The target is a PD(D/E)XK endonuclease domain-containing protein from unclassified Acidobacteriota.

Target sequence: MNRKLKNTKRCGERSEAAFLHKASELGFGVAKPWGDSERYDFILDNGRRLLRVQVKATDCLRARAYETRATYTVGKGRAVYGPKDIDFLVAHVIPLDLWYVLPVRVCMPAPMLRFYPHRKAKLMRLEKYREAWHLMGAKFRGAACKKQVPHR

Starting minibinder: GLKELIEIYEDRKKEYPKGLSKRHKEIAERILELLKEGKLEEAEELLKELKKERPKMSSVMRDIVDMMEMYLKRKLKKKGGEDEEDD

Structure prediction before any mutation:
Amino acid sequence: MNRKLKNTKRCGERSEAAFLHKASELGFGVAKPWGDSERYDFILDNGRRLLRVQVKATDCLRARAYETRATYTVGKGRAVYGPKDIDFLVAHVIPLDLWYVLPVRVCMPAPMLRFYPHRKAKLMRLEKYREAWHLMGAKFRGAACKKQVPHR
Amino acid sequence: GLKELIEIYEDRKKEYPKGLSKRHKEIAERILELLKEGKLEEAEELLKELKKERPKMSSVMRDIVDMMEMYLKRKLKKKGGEDEEDD
């Protein structure tokens, strides 16, 4: 039984569910493409634009970084996501429940992205994209979703 | 800072033994020594030479090179007398 591959698929599916919840909370319209042929997981409607979004997840800390691939499979090889494929790559650092919101051009041309959420230094160029949901033009900061109302 | 850059580099050597070619390690370690000695301009020149090989680098080494470049940009900017604008 290949537990590593199975666990990775489940982590990705859980992060997509978490993304859906987060995007809904922030006021985006959320749609998922029919089937699995598209190179993006979601379409987000921010009231002005439709954005193609790829969601990635990582729970593997190596050498002080969480890593995820910014590639997709093409035949026997891999290609780096570009503006023809997606508008944003959104990465979930699962153990910290931390999101990086990356315009696709920020990801290019790197096939691997590394996040350093435990660091404060400005050496790490992606760290300014922590929770950068404003880059996708959220309608509201979550005010439309109730936060303190108990459900009974 | 430089201490963190060195720590990340050393962790990368241990965790990714196939991700760093012998040539790239030798050049990177020389750059780190120059930085420890405060020889920023010499480190920058050597980094420029290393960057010419970026298409042949692993992503592990490319990330280290990017960090070195950002460190040097910040240090040379401060040496030039500019304030602490957005560290």

All structures and binding outcomes here were computed, and none was checked by experiment.

The first variant was S59K+R74K, both in the binder's helix 4. The starting design, which served as the reference, had no reliable placement on the target, so neither old residue had known contacts. The variant was a poorer predicted binder. It was not reliably placed either, which left no structural explanation.

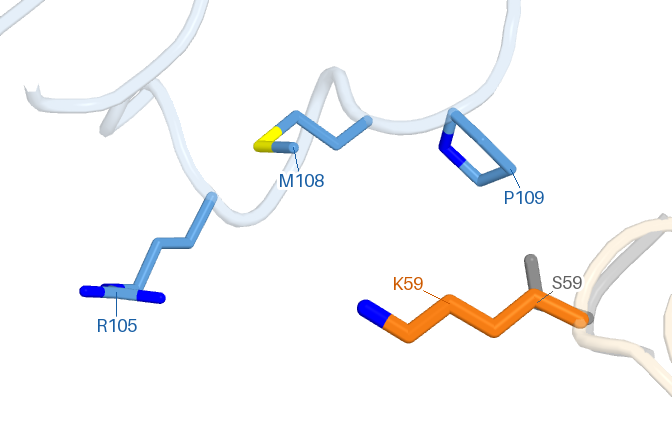
S59K near target R105, M108 and P109, with the old binder laid onto the new pose (old side chain gray, new one orange, target residues blue). Each close-up shows one of several predicted models, with close polar atoms joined by dashes; the text goes by what most predictions agree on, which may be fewer bonds.

M67I+Y71L swapped two helix 4 residues, neither with a defined partner, for branched aliphatic ones. The calculation showed no real preference. The binding mode remained uncertain, so this said little about what either position needed.

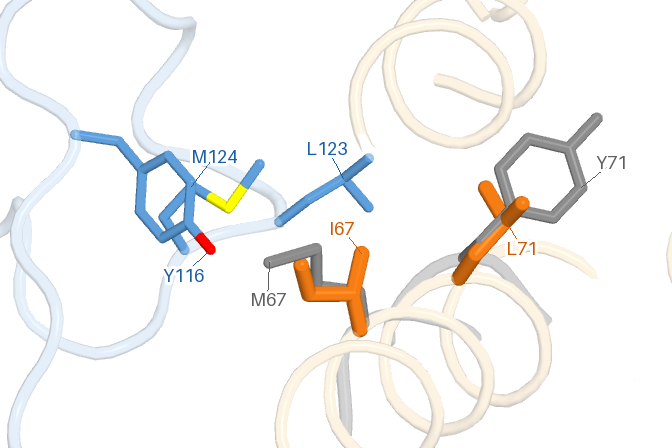
M67I+Y71L with target Y116, L123 and M124.

E15Q+R74Y removed a negative charge from helix 1 and a positive one from helix 4, again at positions without assignable contacts. The pair was disfavored by the calculation. With no dependable model of the complex, the cost could not be traced to either mutation.

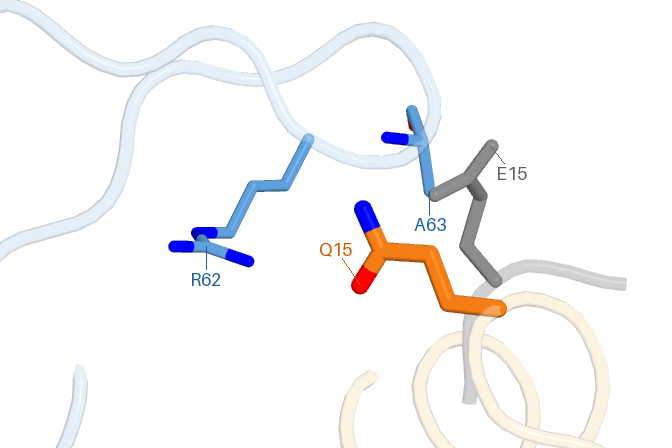
E15Q with target R62 and A63.

Y16F+R74N took the hydroxyl off a tyrosine in the loop after helix 1 and shortened residue 74. Neither had an established partner. Predicted binding was essentially unchanged, and the starting design remained the reference. Contacts could be read this time, however: F16 lay against target R62 and A63, while N74 grazed target K122.

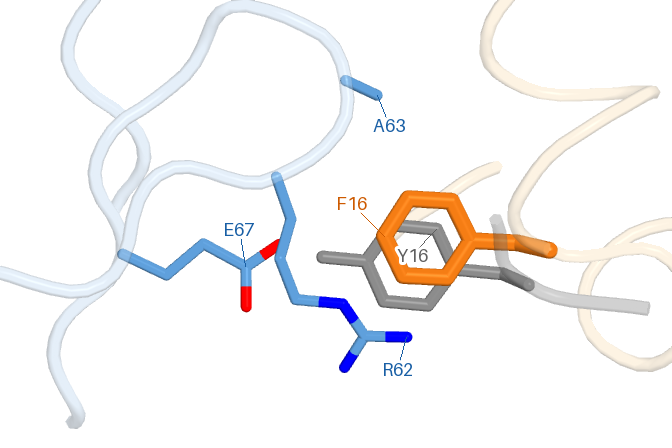
Y16F with target R62, A63 and E67.

S59D+L72F put an acid and an aromatic ring into helix 4, where the old residues had no known contacts. It came out about level with the reference. An acid might be expected to suit such a basic target, but the model offered no trustworthy placement for it.

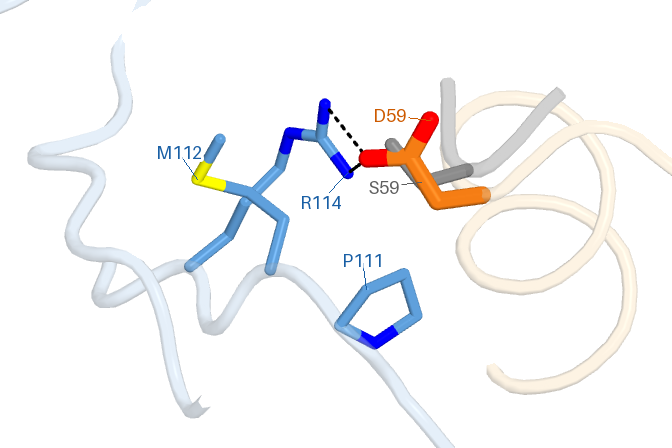
S59D with target P111, M112 and R114.

E15R+Y16N reversed the charge at the end of helix 1 and removed the neighboring ring, both still without defined partners. This was a poorer predicted binder. Its position on the target stayed unresolved, so repulsion from the target's arginines is only a guess at the cause.

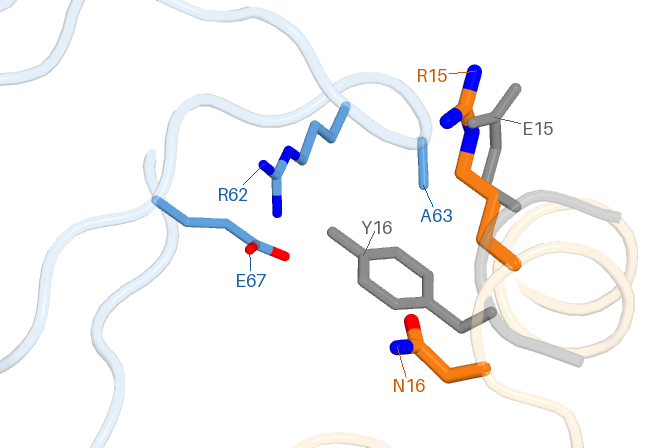
E15R+Y16N with target R62, A63 and E67.

I8V+M70R trimmed a methyl group from helix 1 and gave helix 4 a long, charged side chain. Neither old residue had reliable contacts. The calculation favored this variant by a wide margin, and it became the reference. The binder now had a defined position, with V8 against target Y116 and R70 along target R125. Arginines can stack despite their like charges, which may have helped, but the two mutations were not tested separately.

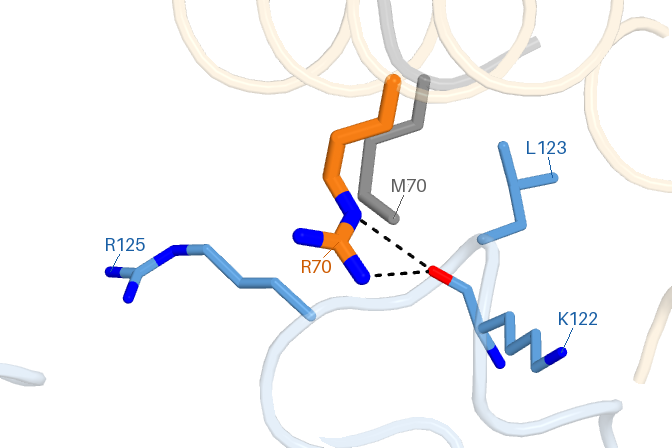
M70R with target K122, L123 and R125.

E4I+R62L replaced two charged binder residues with hydrophobic ones. E4, in helix 1, had only brushed target R119, L123 and M124, and the binder's R62, in helix 4, had no consistent partner. The pair was predicted to stabilize the complex and was carried forward as the reference. I4 settled against target L123 and M124, and L62 against target P111. Binder R12 and S59 also gained contacts with target R114, and binder M67 reached target M124. Covering more nonpolar surface probably helped, as might shedding a positive charge, though neither mutation can be credited alone.

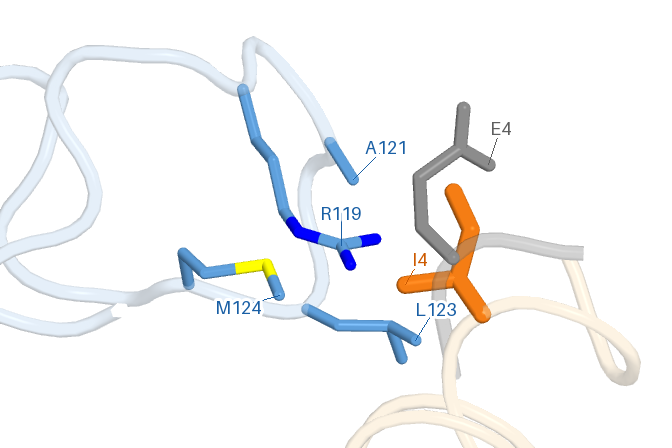
E4I with target R119, A121, L123 and M124.

In R74Y+K79E, the old R74 had rested against target K122, while K79, in the loop after helix 4, had no lasting contact. The result was a poorer predicted binder. Y74 kept the contact with K122 and added a hydrogen bond to its backbone, and E79 remained free. The contacts do not explain the loss.

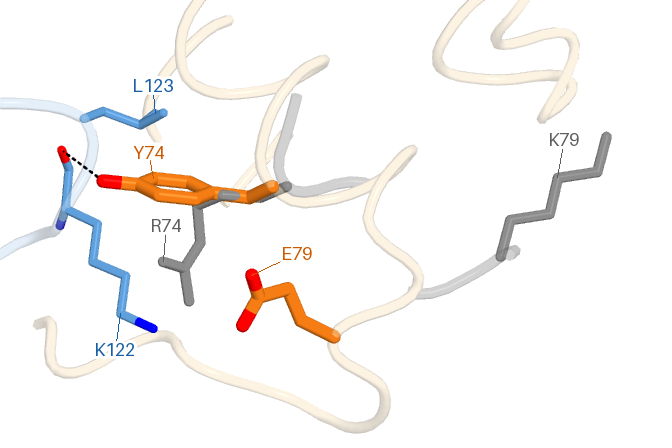
R74Y+K79E with target K122 and L123.

Y16D+V60E+R70E introduced acids at three binder positions. Y16 had lain against target R62 and hydrogen-bonded to target E67, and V60 had skimmed target R114. R70 had bonded to the backbone of target K122 while lying along R125. The calculation disfavored the set. D16 and E60 formed salt bridges with target R62 and R114, respectively, but D16 also sat close to the like-charged E67. E70 touched target L123 and lost both of the arginine's contacts. The exposed salt bridges, plus a few new contacts from binder E15 and D63, apparently did not repay what was given up.

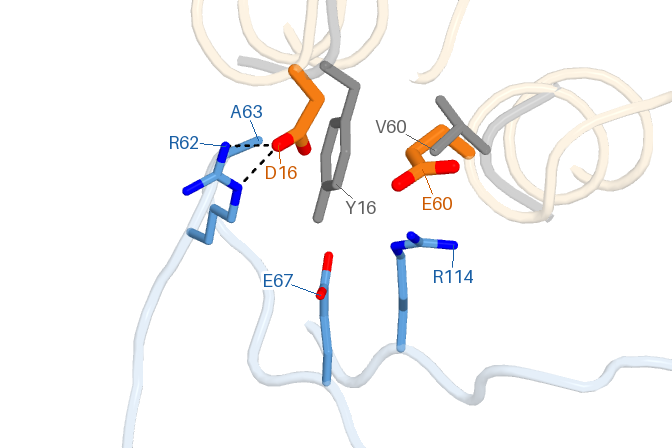
Y16D+V60E with target R62, A63, E67 and R114.

D11A+R12L+E15L made a stretch of helix 1 nonpolar. D11 had formed a salt bridge with target R64, and E15 a backbone hydrogen bond with target R62, and both touched target A63. R12 had hydrogen-bonded to target Y116 while pressed against the like-charged R114. This variant was a far poorer predicted binder and no longer had a dependable placement. Losing so many polar interactions together probably removed what held helix 1 in register.

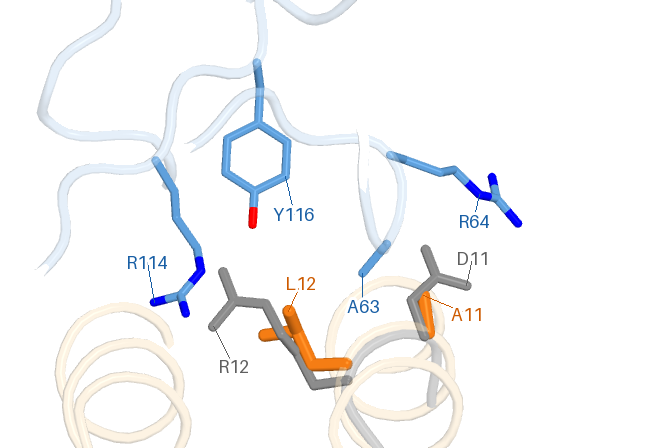
R12L+D11A with target A63, R64, R114 and Y116, the variant laid onto the earlier design's pose.

I4M+R74I changed both ends of the interface, where binder I4 had met target L123 and M124 and binder R74 had met target K122. It was predicted to destabilize the complex. M4 touched target R119 and M124 but not L123, and I74 stayed against K122. Binder M67 also lost its contact with L123, so thinner coverage of that leucine may have contributed.

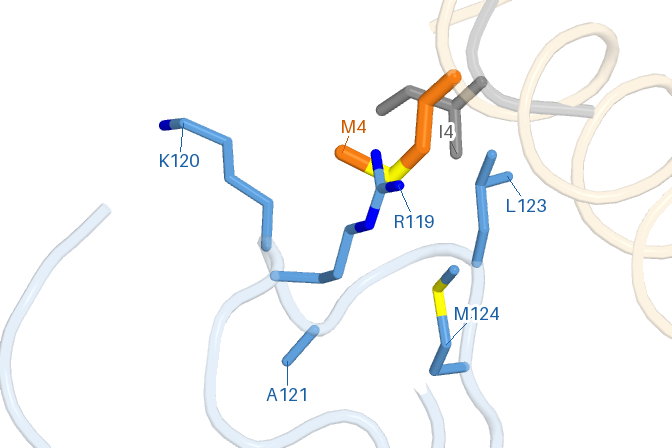
I4M with target R119, K120, A121, L123 and M124.

D11N+E15N+L62Q placed neutral amides at three binder positions. D11 had paired with target R64, E15 had contacted target R62 and A63, and L62 had covered target P111. The calculation strongly disfavored it. The binding mode became uncertain again, as it had when D11 and E15 were made nonpolar. That suggests polarity alone could not substitute for the acids, although the lost leucine may also have mattered.

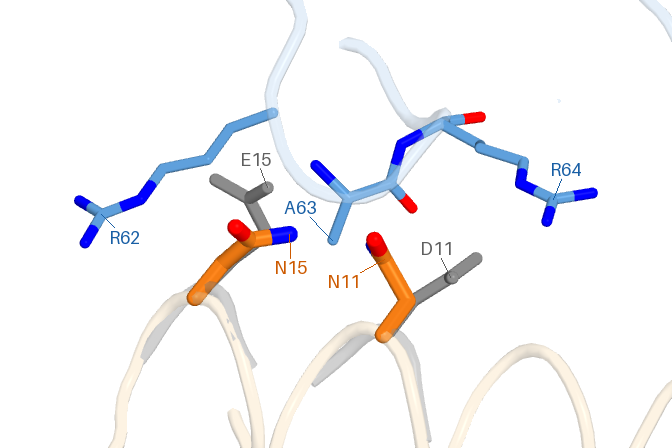
D11N+E15N with target R62, A63 and R64, the variant laid onto the earlier design's pose.

S59V+M67F altered two helix 4 residues. S59 had hydrogen-bonded to target R114, including through a backbone link, and M67 had nestled among target Y116, L123 and M124. The outcome was a poorer predicted binder. V59 lost those bonds and touched target P111 and M112 instead, while F67 kept the methionine's partners. Binder E15 gained a salt bridge with target R62. The missing serine bonds are a plausible cause, though a rigid ring may also have fitted less well than methionine.

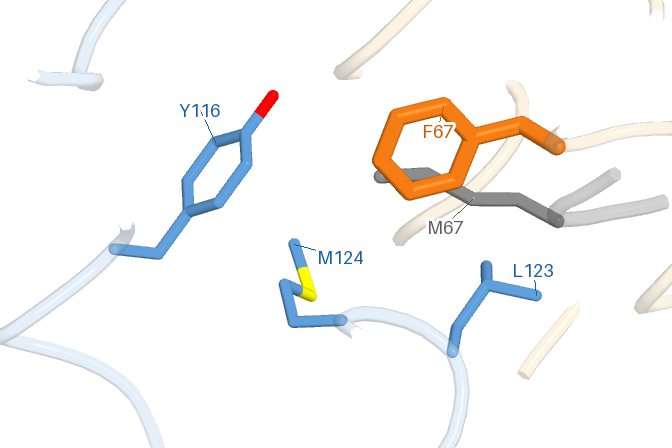
M67F with target Y116, L123 and M124.

L5Q+E7Y+D86E combined two helix 1 mutations with one in the binder's tail. L5 and D86 had only fleeting contact with target L123 and K122, respectively, whereas E7 had a salt bridge with target R119. The variant was predicted to destabilize the complex severely. No reliable placement survived. The lost salt bridge is the obvious suspect, but L5Q could also have disturbed the binder's own packing.

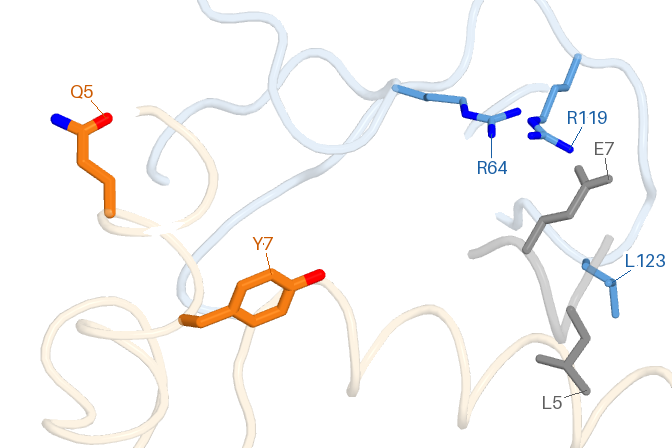
E7Y+L5Q with target R64, R119 and L123, the variant laid onto the earlier design's pose.

L5Y+M67I+R70W changed the binder residues around target L123. L5 had grazed it, M67 had touched it along with Y116 and M124, and R70 had engaged the flanking K122 backbone and R125. This set was disfavored by the calculation. Y5 bonded to the L123 backbone, W70 kept the arginine's partners, and both reached target M124. I67, however, retained only a slight contact with Y116. The shorter, branched side chain likely left a gap that the new rings could not make up for.

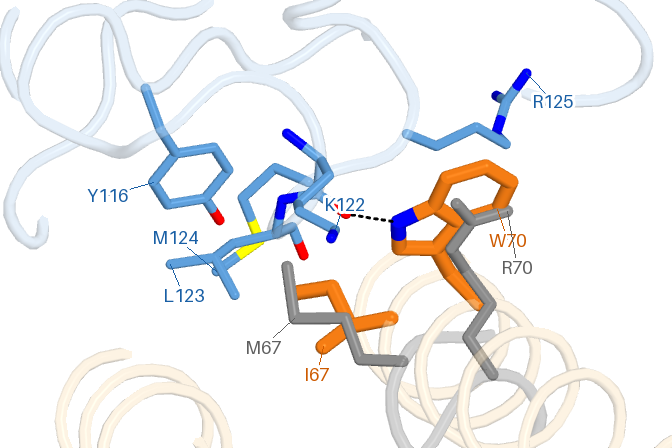
R70W+M67I with target Y116, K122, L123, M124 and R125.

I4E+R12H+R70E shifted the binder toward negative charge. I4 had covered target L123 and M124, R12 had contacted R114 and Y116, and R70 had contacted K122 and R125. Predicted binding hardly moved, and the reference stayed. E4 formed a salt bridge with target R119 and touched A121, H12 kept the Y116 hydrogen bond without the repulsion from R114, and E70 lay against L123. Binder V8 and Y16 picked up contacts too. Better electrostatics may have offset the lost contacts, so neither I4 nor R70 looked indispensable.

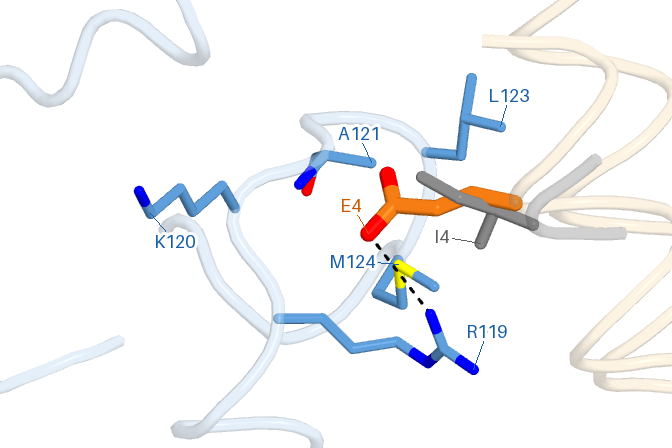
I4E with target R119, K120, A121, L123 and M124.

R12F+R74Y+K79E revisited an earlier pair with a helix 1 mutation added. R12 had bonded to target Y116 while crowding target R114, R74 had leaned on target K122, and K79 had no regular partner. This was a much better predicted binder and became the reference. F12 lay against target A63 and R114, Y74 against K122, and E79 stayed free, while binder I4 also reached target R119. Since R74Y+K79E alone had been disfavored on the same reference, the gain points to R12F. It probably replaced charge repulsion with favorable packing of a ring against arginine.

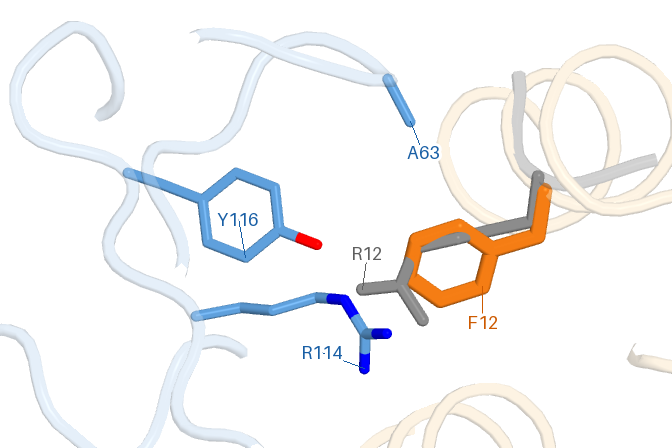
R12F with target A63, R114 and Y116.

E15F+Y16N changed the end of helix 1 and the following loop. E15 had made a backbone hydrogen bond with target R62 and touched A63, while Y16 had rested on R62 and bonded to target E67. The calculation came down heavily against it. The binder shifted, leaving F15 against target R64 and N16 only skimming A63 and R114. Binder V8 and F12 found new contacts, but binder I4 and E7 lost target R119, and D11 lost A63. The original pair seems to have helped position the whole helix.

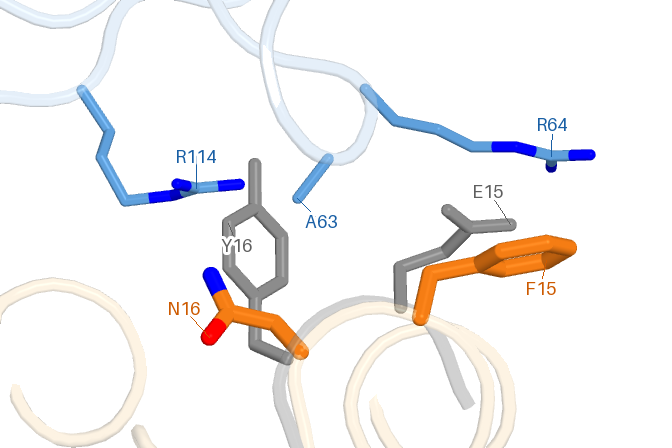
Y16N+E15F with target A63, R64 and R114, the old binder laid onto the new pose.

The best design overall carried E4I+I8V+R12F+R62L+M70R+R74Y+K79E. It was a far better predicted binder than the start, with a confidently modelled interface.

Final sequence: GLKILIEVYEDFKKEYPKGLSKRHKEIAERILELLKEGKLEEAEELLKELKKERPKMSSVMLDIVDMMERYLKYKLKKEGGEDEEDD

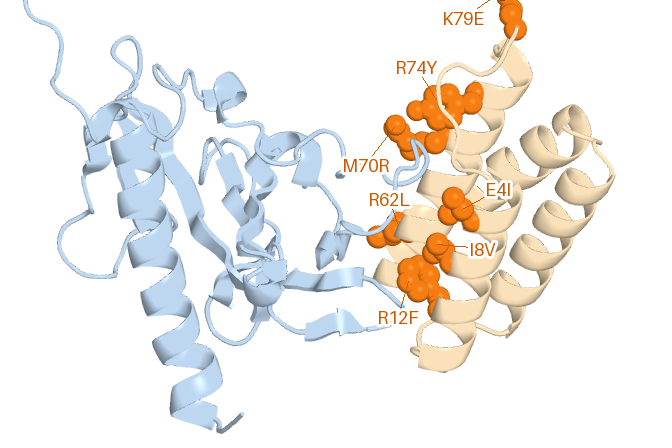
The whole final complex, with the target pale blue, the binder pale orange and side chains that differ from the start as orange spheres.

The predictions favor a binder that meets this target's arginines with well-placed acids and rings while covering its small hydrophobic patch. On helix 1, that means acids at binder positions 7 and 11 for target R119 and R64, and phenylalanine at 12 against target A63 and R114, the best-isolated improvement. Binder E15 and Y16 hold the edge at target R62, A63 and E67. Isoleucine at 4 covers target L123 and M124, although glutamate was tolerated alongside other mutations.

On helix 4, the favored design uses S59 for hydrogen bonds to target R114, and D63 and D66 for salt bridges to target R114 and R125. A long, flexible methionine at 67 fits among target Y116, L123 and M124. Binder R70 bonds to the target's K122 backbone and lies along L123 and R125, while Y71 and Y74 cover L123 and K122. D63 and D66 were never varied, and Y74 showed no benefit of its own.

The calculations argue against a positive charge at binder position 12, stripping the helix 1 acids, small polar residues at 16, and branched or bulky replacements at 59 and 67. Most of that evidence came from combined mutations. Extra salt bridges or hydrogen bonds alone were no guarantee of better predicted binding, especially when they came at the expense of existing contacts.